The target is a DUF2508 domain-containing protein from Eubacteriales, and the sequence used here may be a single domain of it. The binding site is a mostly helical surface that mixes hydrophobic and aromatic side chains with amides and arginines.

Target sequence: MMEAAAKRPPALQRVARALTEDRQERLDREACQVLPLEEQLRRCLAQMRQNQMCFDLETEPELIDALIYEYQAIQSRYRYYQRKARAQGLRAIL

The starting design is a 90-residue minibinder: SSISEDEAIEKLYEAGDDVVEEYVEKHGVSEVEGLRLLYKIYKAIFVVFTNSENIEDELIEALDKIMEKVGDKDIKEKLRDEAEEVLDEL

Modelled complex:
């Protein structure tokens, strides 16, 4: 959660924050694009578990509908990675 | 002619959508209850297609089990029939 930078921090704090944000942005890119297929499958499974937990708690129809769209997207990514893993002789972790 | 697994899954999603919409309209259940039923159907489709070597039998069994709780034999048979039609194209 962005704490909100409602006011400009001092120059040293801006430099430290920028360095931290660069590192986090790099980690985010690595999580999405360079991770091994096995890790991508694990991430999809974790995202599906989180989606189901949110779904079980949610009561608003529009938000439930959004969770269903998200679920389909995660499933599609899982199937893509599973096909690639099977082509390389790997098995799905589950 | 033959369709891909991804095409079959899309058609099964559509069959689930149609059946749940009919269920909600026929029985006057809440939209939320309908969406919760739909989520179970989508999960079953995914699990069978990603984990099963005998997709046809396992999908029909899973969908029948979900729809037994609905208490409407016609709705259950409609989903089964549409699923079988899609699976015959696979």
């Amino acid at each position: 959660m962005m704490e909100a930078a409602a006011k400009r921090p001092p120059a040293l704090q801006r430099v430290a924050r920028a360095l931290t944000e660069d590192r986090q942005e790099r980690l985010d890119r690595e999580a999405c694009q360079v991770l091994p297929l096995e890790e991508q499958l694990r991430r999809c499974l974790a995202q599906m578990r989180q989606n189901q937990m949110c779904f079980d708690l949610e009561t608003e129809p529009e938000l439930i509908d959004a969770l269903i769209y998200e679920y389909q997207a995660i499933q599609s990514r899982y199937r893509y990675y599973q096909r690639k893993a099977r082509a390389q002789g790997l098995r799905a972790i589950l | 002619s033959s369709i891909s697994e991804d095409e079959a899954i899309e058609k099964l999603y559509e069959a689930g959508d149609d059946v749940v919409e009919e269920y909600v309209e026929k029985h006057g259940v809440s939209e939320v209850e309908g969406l919760r039923l739909l989520y179970k159907i989508y999960k079953a489709i995914f699990v069978v297609f990603t984990n099963s070597e005998n997709i046809e039998d396992e999908l029909i069994e899973a969908l029948d089990k979900i729809m037994e709780k609905v208490g409407d034999k016609d709705i259950k048979e409609k989903l089964r029939d549409e699923a079988e039609e899609v699976l015959d194209e696979l």

All structures and outcomes here are computed by a prediction model, not measured, and real binding may differ.

The binder's second helix makes most of the contacts. It runs from target P61 and I64, past F55, I68 and Y71, to Y78 and Q82. The binder's first helix adds contacts with target Q72, Q75, R79 and R83. Each trial is built on and compared with the current lead, the best design so far.

Trial 1 is Y39->F, midway along the second helix. The binder's tyrosine hydrogen bonds to target N51 and the backbone of Q52, and rests against Q52, F55 and Y71. The predicted effect on binding, judged against the starting design, is a reduction, so the substitution is dropped. Phenylalanine keeps the packing and adds target I68, but it has no hydroxyl, and the lost hydrogen bonds probably account for the decline.

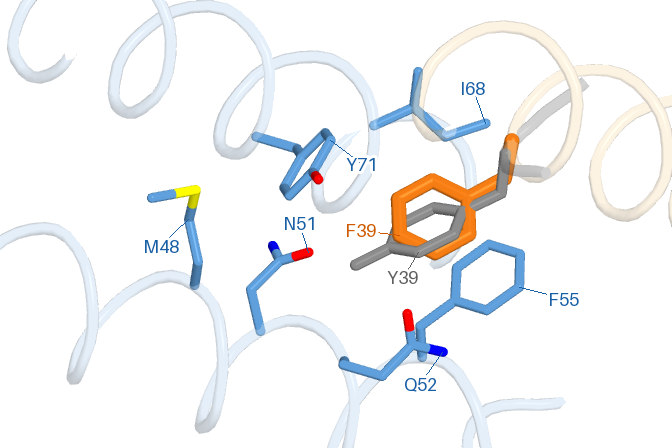
Y39->F near target N51, Q52, F55 and Y71, with the old side chain gray, the new one orange and target residues blue. Each close-up shows one of several predicted models, with close polar atoms joined by dashes; some don't hold up in repeat predictions, and the text doesn't count them.

Trial 2 is D6->Q/L35->M. Binder D6, in the first helix, forms salt bridges with target R79 and R83, while binder L35, in the second, lies against target I64 and I68. The variant's predicted binding underperforms the current lead, and neither substitution is kept. Glutamine only grazes target S76 and R79, whereas methionine retains the leucine's contacts and adds target D65. Lost charge pairing is the likelier cause, though the substitutions are not tested separately.

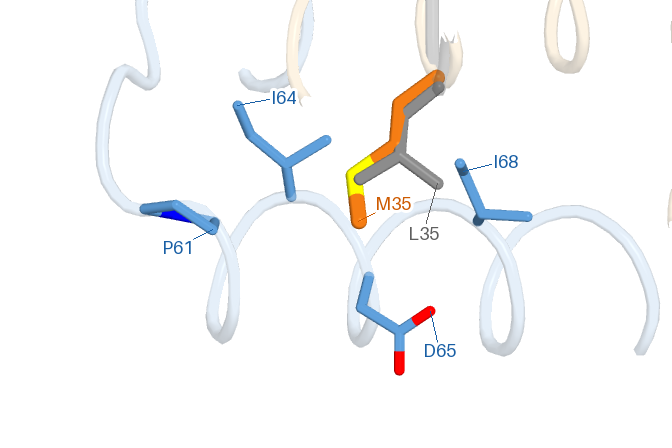
L35->M beside target P61, I64, D65 and I68.

Trial 3 is R36->M. This second-helix arginine hydrogen bonds to the target backbone at F55 and E58 and leans on F55. Carrying R36->M, the binder is impaired in predicted binding, so arginine stays. Methionine still touches target F55 but makes no hydrogen bonds, which suggests that packing is only part of this position's job.

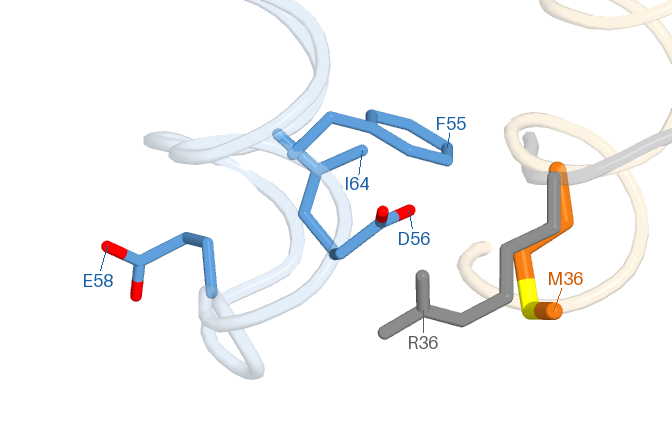
R36->M beside target F55, D56 and E58.

Trial 4 is Y13->Q, in the first helix, where the tyrosine sits against target Q72 and hydrogen bonds to Q75. By prediction, Y13->Q may render the binder more potent at binding the target, and the variant becomes the current lead. Glutamine gives up the tyrosine's contacts for a hydrogen bond to target Q72. A smaller, flexible polar group seems to suit this amide-rich patch better than a ring.

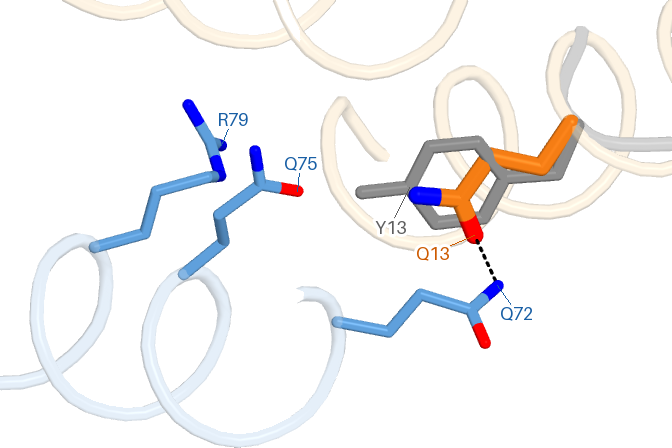
Y13->Q with target Q72, Q75 and R79.

Trial 5 is E31->S/Y39->L. Binder E31, early in the second helix, touches target P61, and binder Y39 links target N51, Q52, F55 and Y71. In this variant the modelled interaction is greatly weakened, and the pair is discarded. No reliable bound arrangement emerges, so there are no new contacts to interpret. Leucine's inability to replace the tyrosine's hydrogen bonds would fit trial 1, but the serine may contribute too.

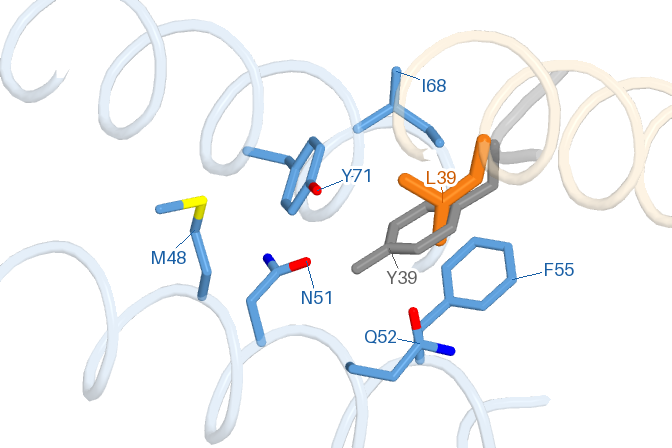
Y39->L with target N51, Q52, F55 and Y71.

Trial 6 is F46->V/F49->L, farther along the second helix. Binder F46 nestles against target M48, Q75 and Y78, while binder F49 only brushes target R79. The pair appears strongly detrimental to predicted binding and is not kept. Valine reaches only target Q75, leucine remains marginal, and binder Y39, Y42 and T50 each lose some contact despite small gains. The likeliest cause is the space left by the ring at position 46, although that change is not isolated.

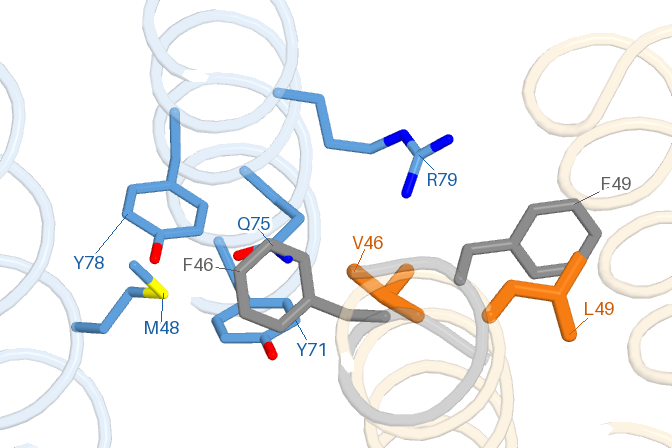
F46->V/F49->L with target M48, Q75, Y78 and R79.

Trial 7 is Y39->W, again replacing the tyrosine that hydrogen bonds to target N51 and Q52. The effect on computed binding, judged against the current lead, is a large reduction, so tyrosine stays. Tryptophan keeps the bond to target N51 and the packing, and adds I68, but loses the bond to the Q52 backbone. Extra surface apparently cannot compensate, and the bulky, rigid ring may also fit awkwardly.

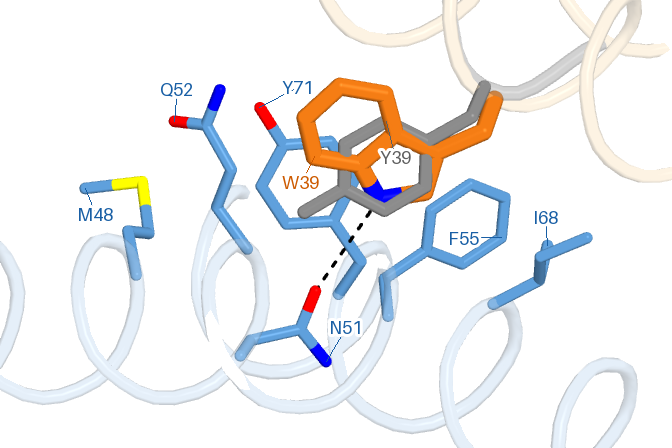
Y39->W among target N51, Q52, F55, I68 and Y71.

Trial 8 is K43->D. This second-helix lysine hydrogen bonds to target Q52 and lies along Y71. The variant's predicted binding parallels the current lead, which is retained. Aspartate both touches and hydrogen bonds to target Y71, while binder Y42 loses contact with that ring. Exchanging polar partners seems an even trade, and positive charge does not look essential here.

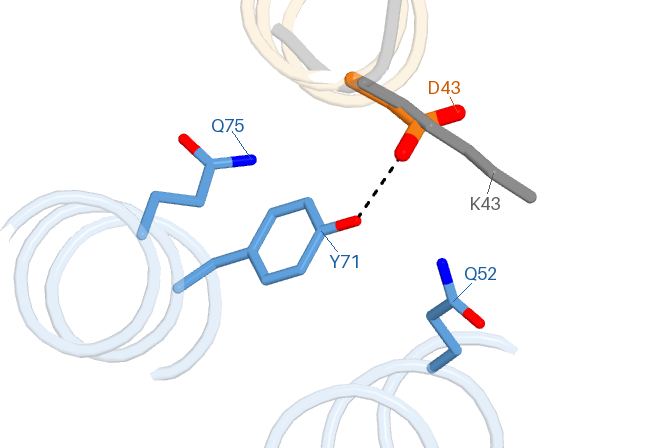
K43->D beside target Q52, Y71 and Q75.

Trial 9 is E25->K/T50->V. Binder E25, in the first helix, has no persistent target contact. Binder T50, late in the second, touches target Y78 and hydrogen bonds through its backbone to Q82. Carrying both substitutions, the binder is improved in predicted binding and becomes the current lead. Valine rests on target Y78 and Q82, and its backbone bonds to Q82 and R86. Replacing a hydroxyl with a methyl may seat this end of the helix better. The lysine makes no lasting contact, but an effect of its charge cannot be excluded.

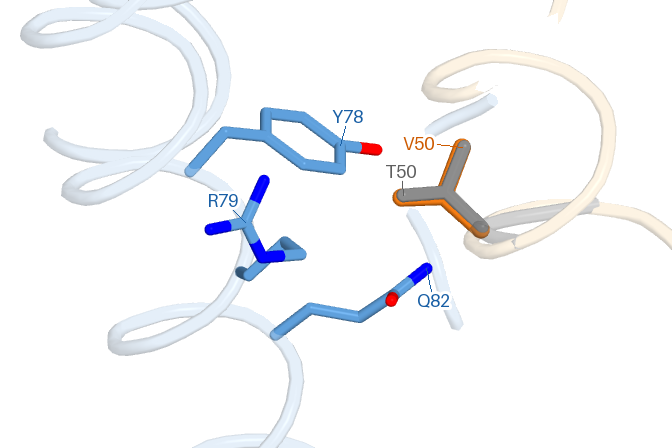
T50->V with target Y78, R79 and Q82, the old binder laid onto the new pose.

Trial 10 is E10->P/Y39->N. Binder E10, in the first helix, has no regular target partner, whereas binder Y39 engages target N51, Q52, F55 and Y71. The prediction is that the pair may render the binder far less potent at binding, and it is dropped. Proline makes no stable contact, and asparagine touches only target F55. The amide is probably too short to reach the tyrosine's partners, and proline may also disturb its helix.

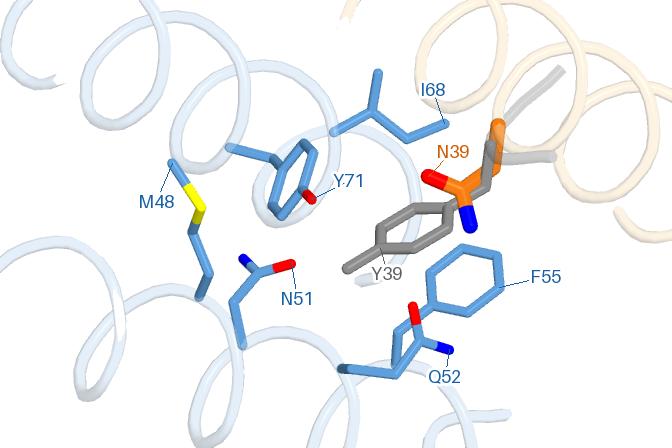
Y39->N with target N51, Q52, F55 and Y71.

Trial 11 is E14->S, at a first-helix position without sustained target contact. In this variant the modelled interaction is preserved, and the current lead stands. Serine does not engage the target either, which probably explains why so little changes.

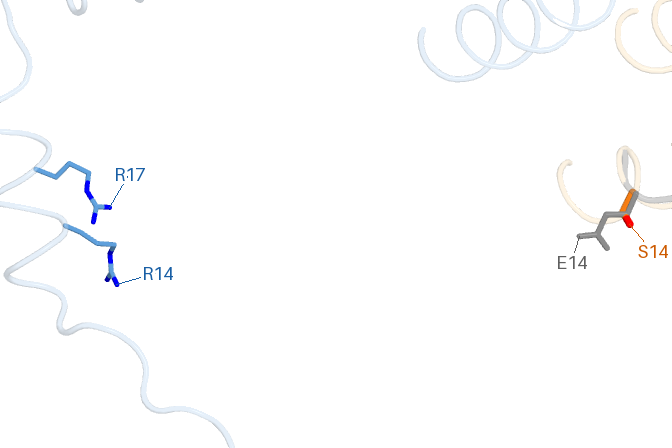
E14->S on the binder, shown with target R14 and R17.

Trial 12 is E14->M/F46->Y. Binder E14 has no stable target partner, and binder F46 sits against target M48, Q75 and Y78. The pair appears highly detrimental to computed binding and is rejected. Methionine stays out of contact, while tyrosine leaves target M48 and Y78 to lie against Y71, Q72, Q75 and R79. Binder Y39 also loses its bond to the target Q52 backbone. The added hydroxyl plausibly pushes the ring out of its niche, though methionine is not tested alone.

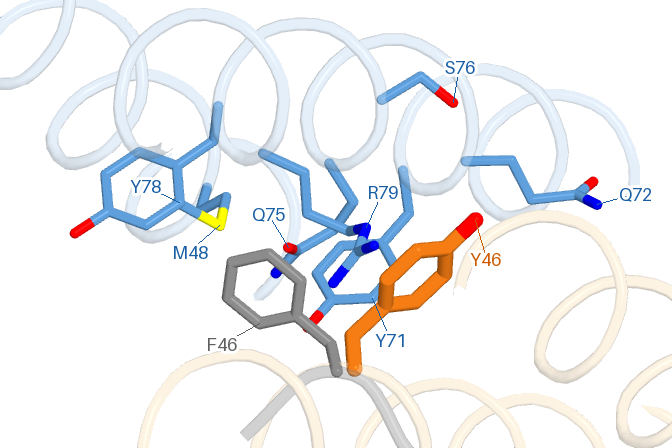
F46->Y among target M48, Y71, Q72, Q75, Y78 and R79.

Trial 13 is Y42->Q/F46->Q. In the second helix, binder Y42 covers target I68, Y71 and Q72, and binder F46 covers target M48, Q75 and Y78. The expected effect on binding is a large reduction, so both rings stay. Binder Q42 hydrogen bonds to target Q72 and binder Q46 to target R79, but neither reaches target M48, I68 or Y78. Binder Q13 and V50 also lose hydrogen bonds. The new polar contacts seem a poor exchange for broad aromatic packing.

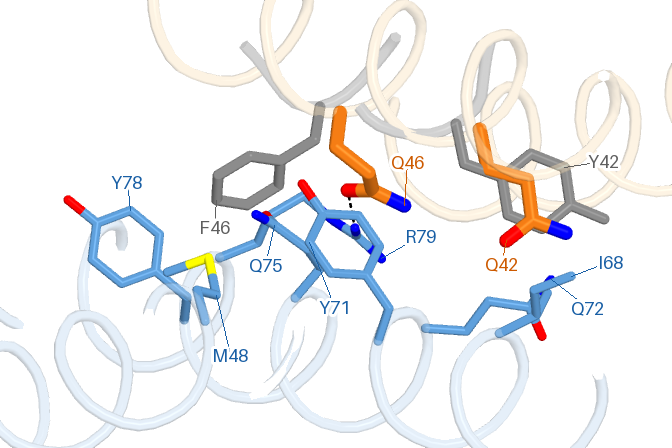
Y42->Q/F46->Q with target M48, I68, Y71, Q72, Q75, Y78 and R79.

Trial 14 is I9->Q/Y39->M. Binder I9, in the first helix, presses on target R79, and binder Y39 bonds to target N51 and Q52 beside F55 and Y71. The variant's predicted binding underperforms the current lead by a wide margin, and it is set aside. Glutamine scarcely reaches target R79, and methionine touches target F55, I68 and Y71 without hydrogen bonding. Packing alone again seems insufficient at position 39, although losing the isoleucine may add to the cost.

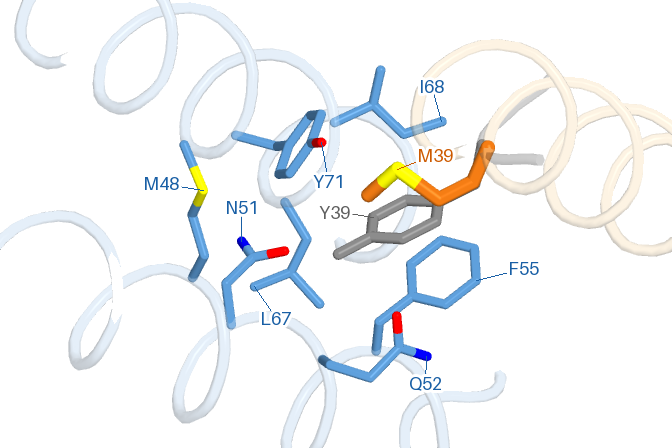
Y39->M with target N51, Q52, F55, I68 and Y71.

Trial 15 is Y39->R, replacing the same tyrosine with its hydrogen bonds to target N51 and the Q52 backbone. Carrying Y39->R, the binder is improved in modelled binding and becomes the current lead. Arginine hydrogen bonds to target N51 and Q52 while lying against F55 and Y71. It is the only replacement tried that is seen to keep both polar partners, probably because its long, flexible chain can pack while delivering hydrogen-bond donors at its tip.

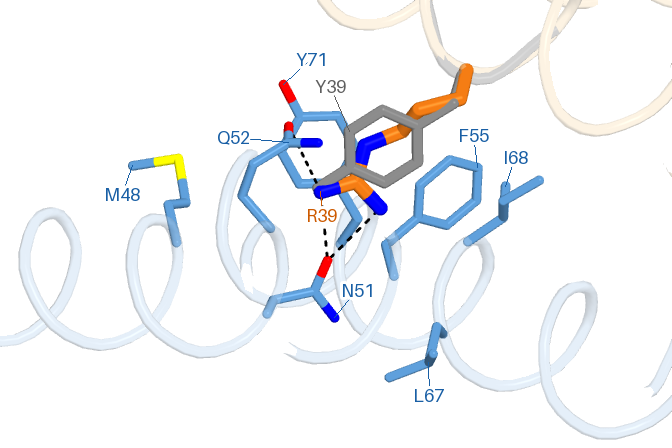
Y39->R among target N51, Q52, F55 and Y71.

Trial 16 is R36->Y, replacing the arginine that touches target F55 and bonds to the backbone of F55 and E58. As computed, R36->Y may render the binder much less potent at binding, and it is not kept. Tyrosine retains only the packing against target F55. Elsewhere, binder K43 loses target Y71 and binder F46 gains target R79. As with methionine, the missing hydrogen bonds to the target backbone are the likely problem.

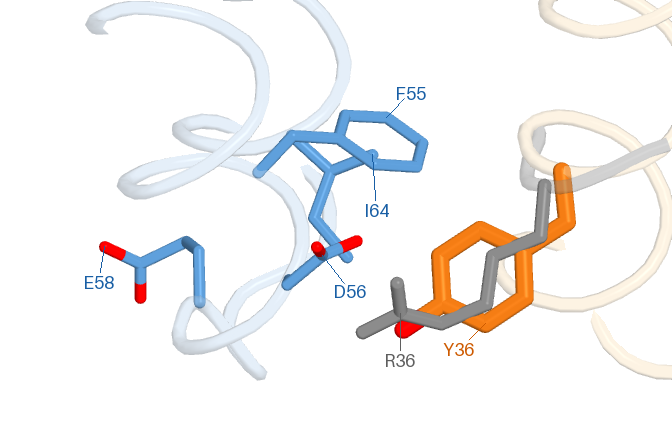
R36->Y beside target F55, D56 and E58.

Trial 17 is Q13->E/K43->S. Binder Q13 hydrogen bonds to target Q72, and binder K43 now only rests against target Y71. In this variant the predicted interaction is strengthened, and both substitutions are kept. Glutamate maintains the bond to target Q72, serine touches and hydrogen bonds to target Y71, and binder V50 gains contact with target R79. Aspartate also bonded to target Y71 without benefit, so that bond alone is an unlikely explanation. A more negative binder may suit the nearby target arginines, but trial 8 gives that idea no support, and neither substitution can be credited separately.

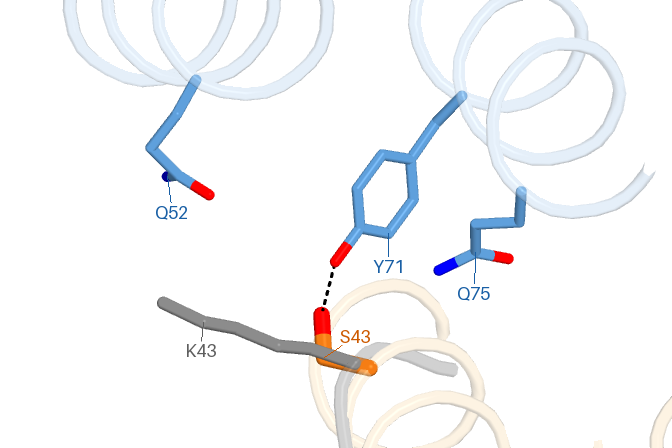
K43->S beside target Q52, Y71 and Q75.

The best design overall is that of trial 17, which differs from the start by Y13->E/E25->K/Y39->R/K43->S/T50->V. It is predicted to bind far better than the starting design, with a confidently modelled interface.

Its sequence is: SSISEDEAIEKLEEAGDDVVEEYVKKHGVSEVEGLRLLRKIYSAIFVVFVNSENIEDELIEALDKIMEKVGDKDIKEKLRDEAEEVLDEL

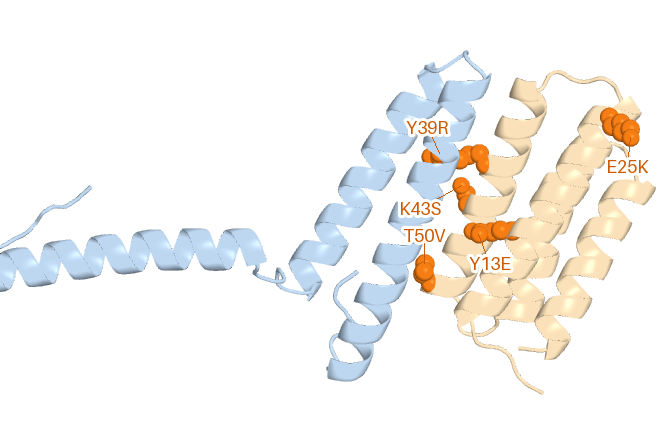
The whole final complex, with the target pale blue, the binder pale orange and side chains that differ from the start as orange spheres.

Against this target, the predictions favor a helix that combines packing with well-placed hydrogen bonds. Binder position 39 does best with arginine, followed by tyrosine, both of which reach target N51 and Q52 while lying against F55 and Y71. Position 36 favors arginine for its bonds to the target backbone. Binder V32 and L35 cover the hydrophobic stretch of target P61, I64 and I68, while binder Y42 and F46 supply aromatic surface, the latter against target M48 and Y78.

Around this core, the predictions favor glutamine or glutamate at binder position 13, facing target Q72. On the weaker evidence of paired substitutions, they also favor aspartate at 6 opposite target R79 and R83, serine at 43 and valine at 50. They argue against shrinking binder F46 or making it polar and, most clearly, against giving up the hydrogen bonds at 36 and 39 for hydrophobic bulk.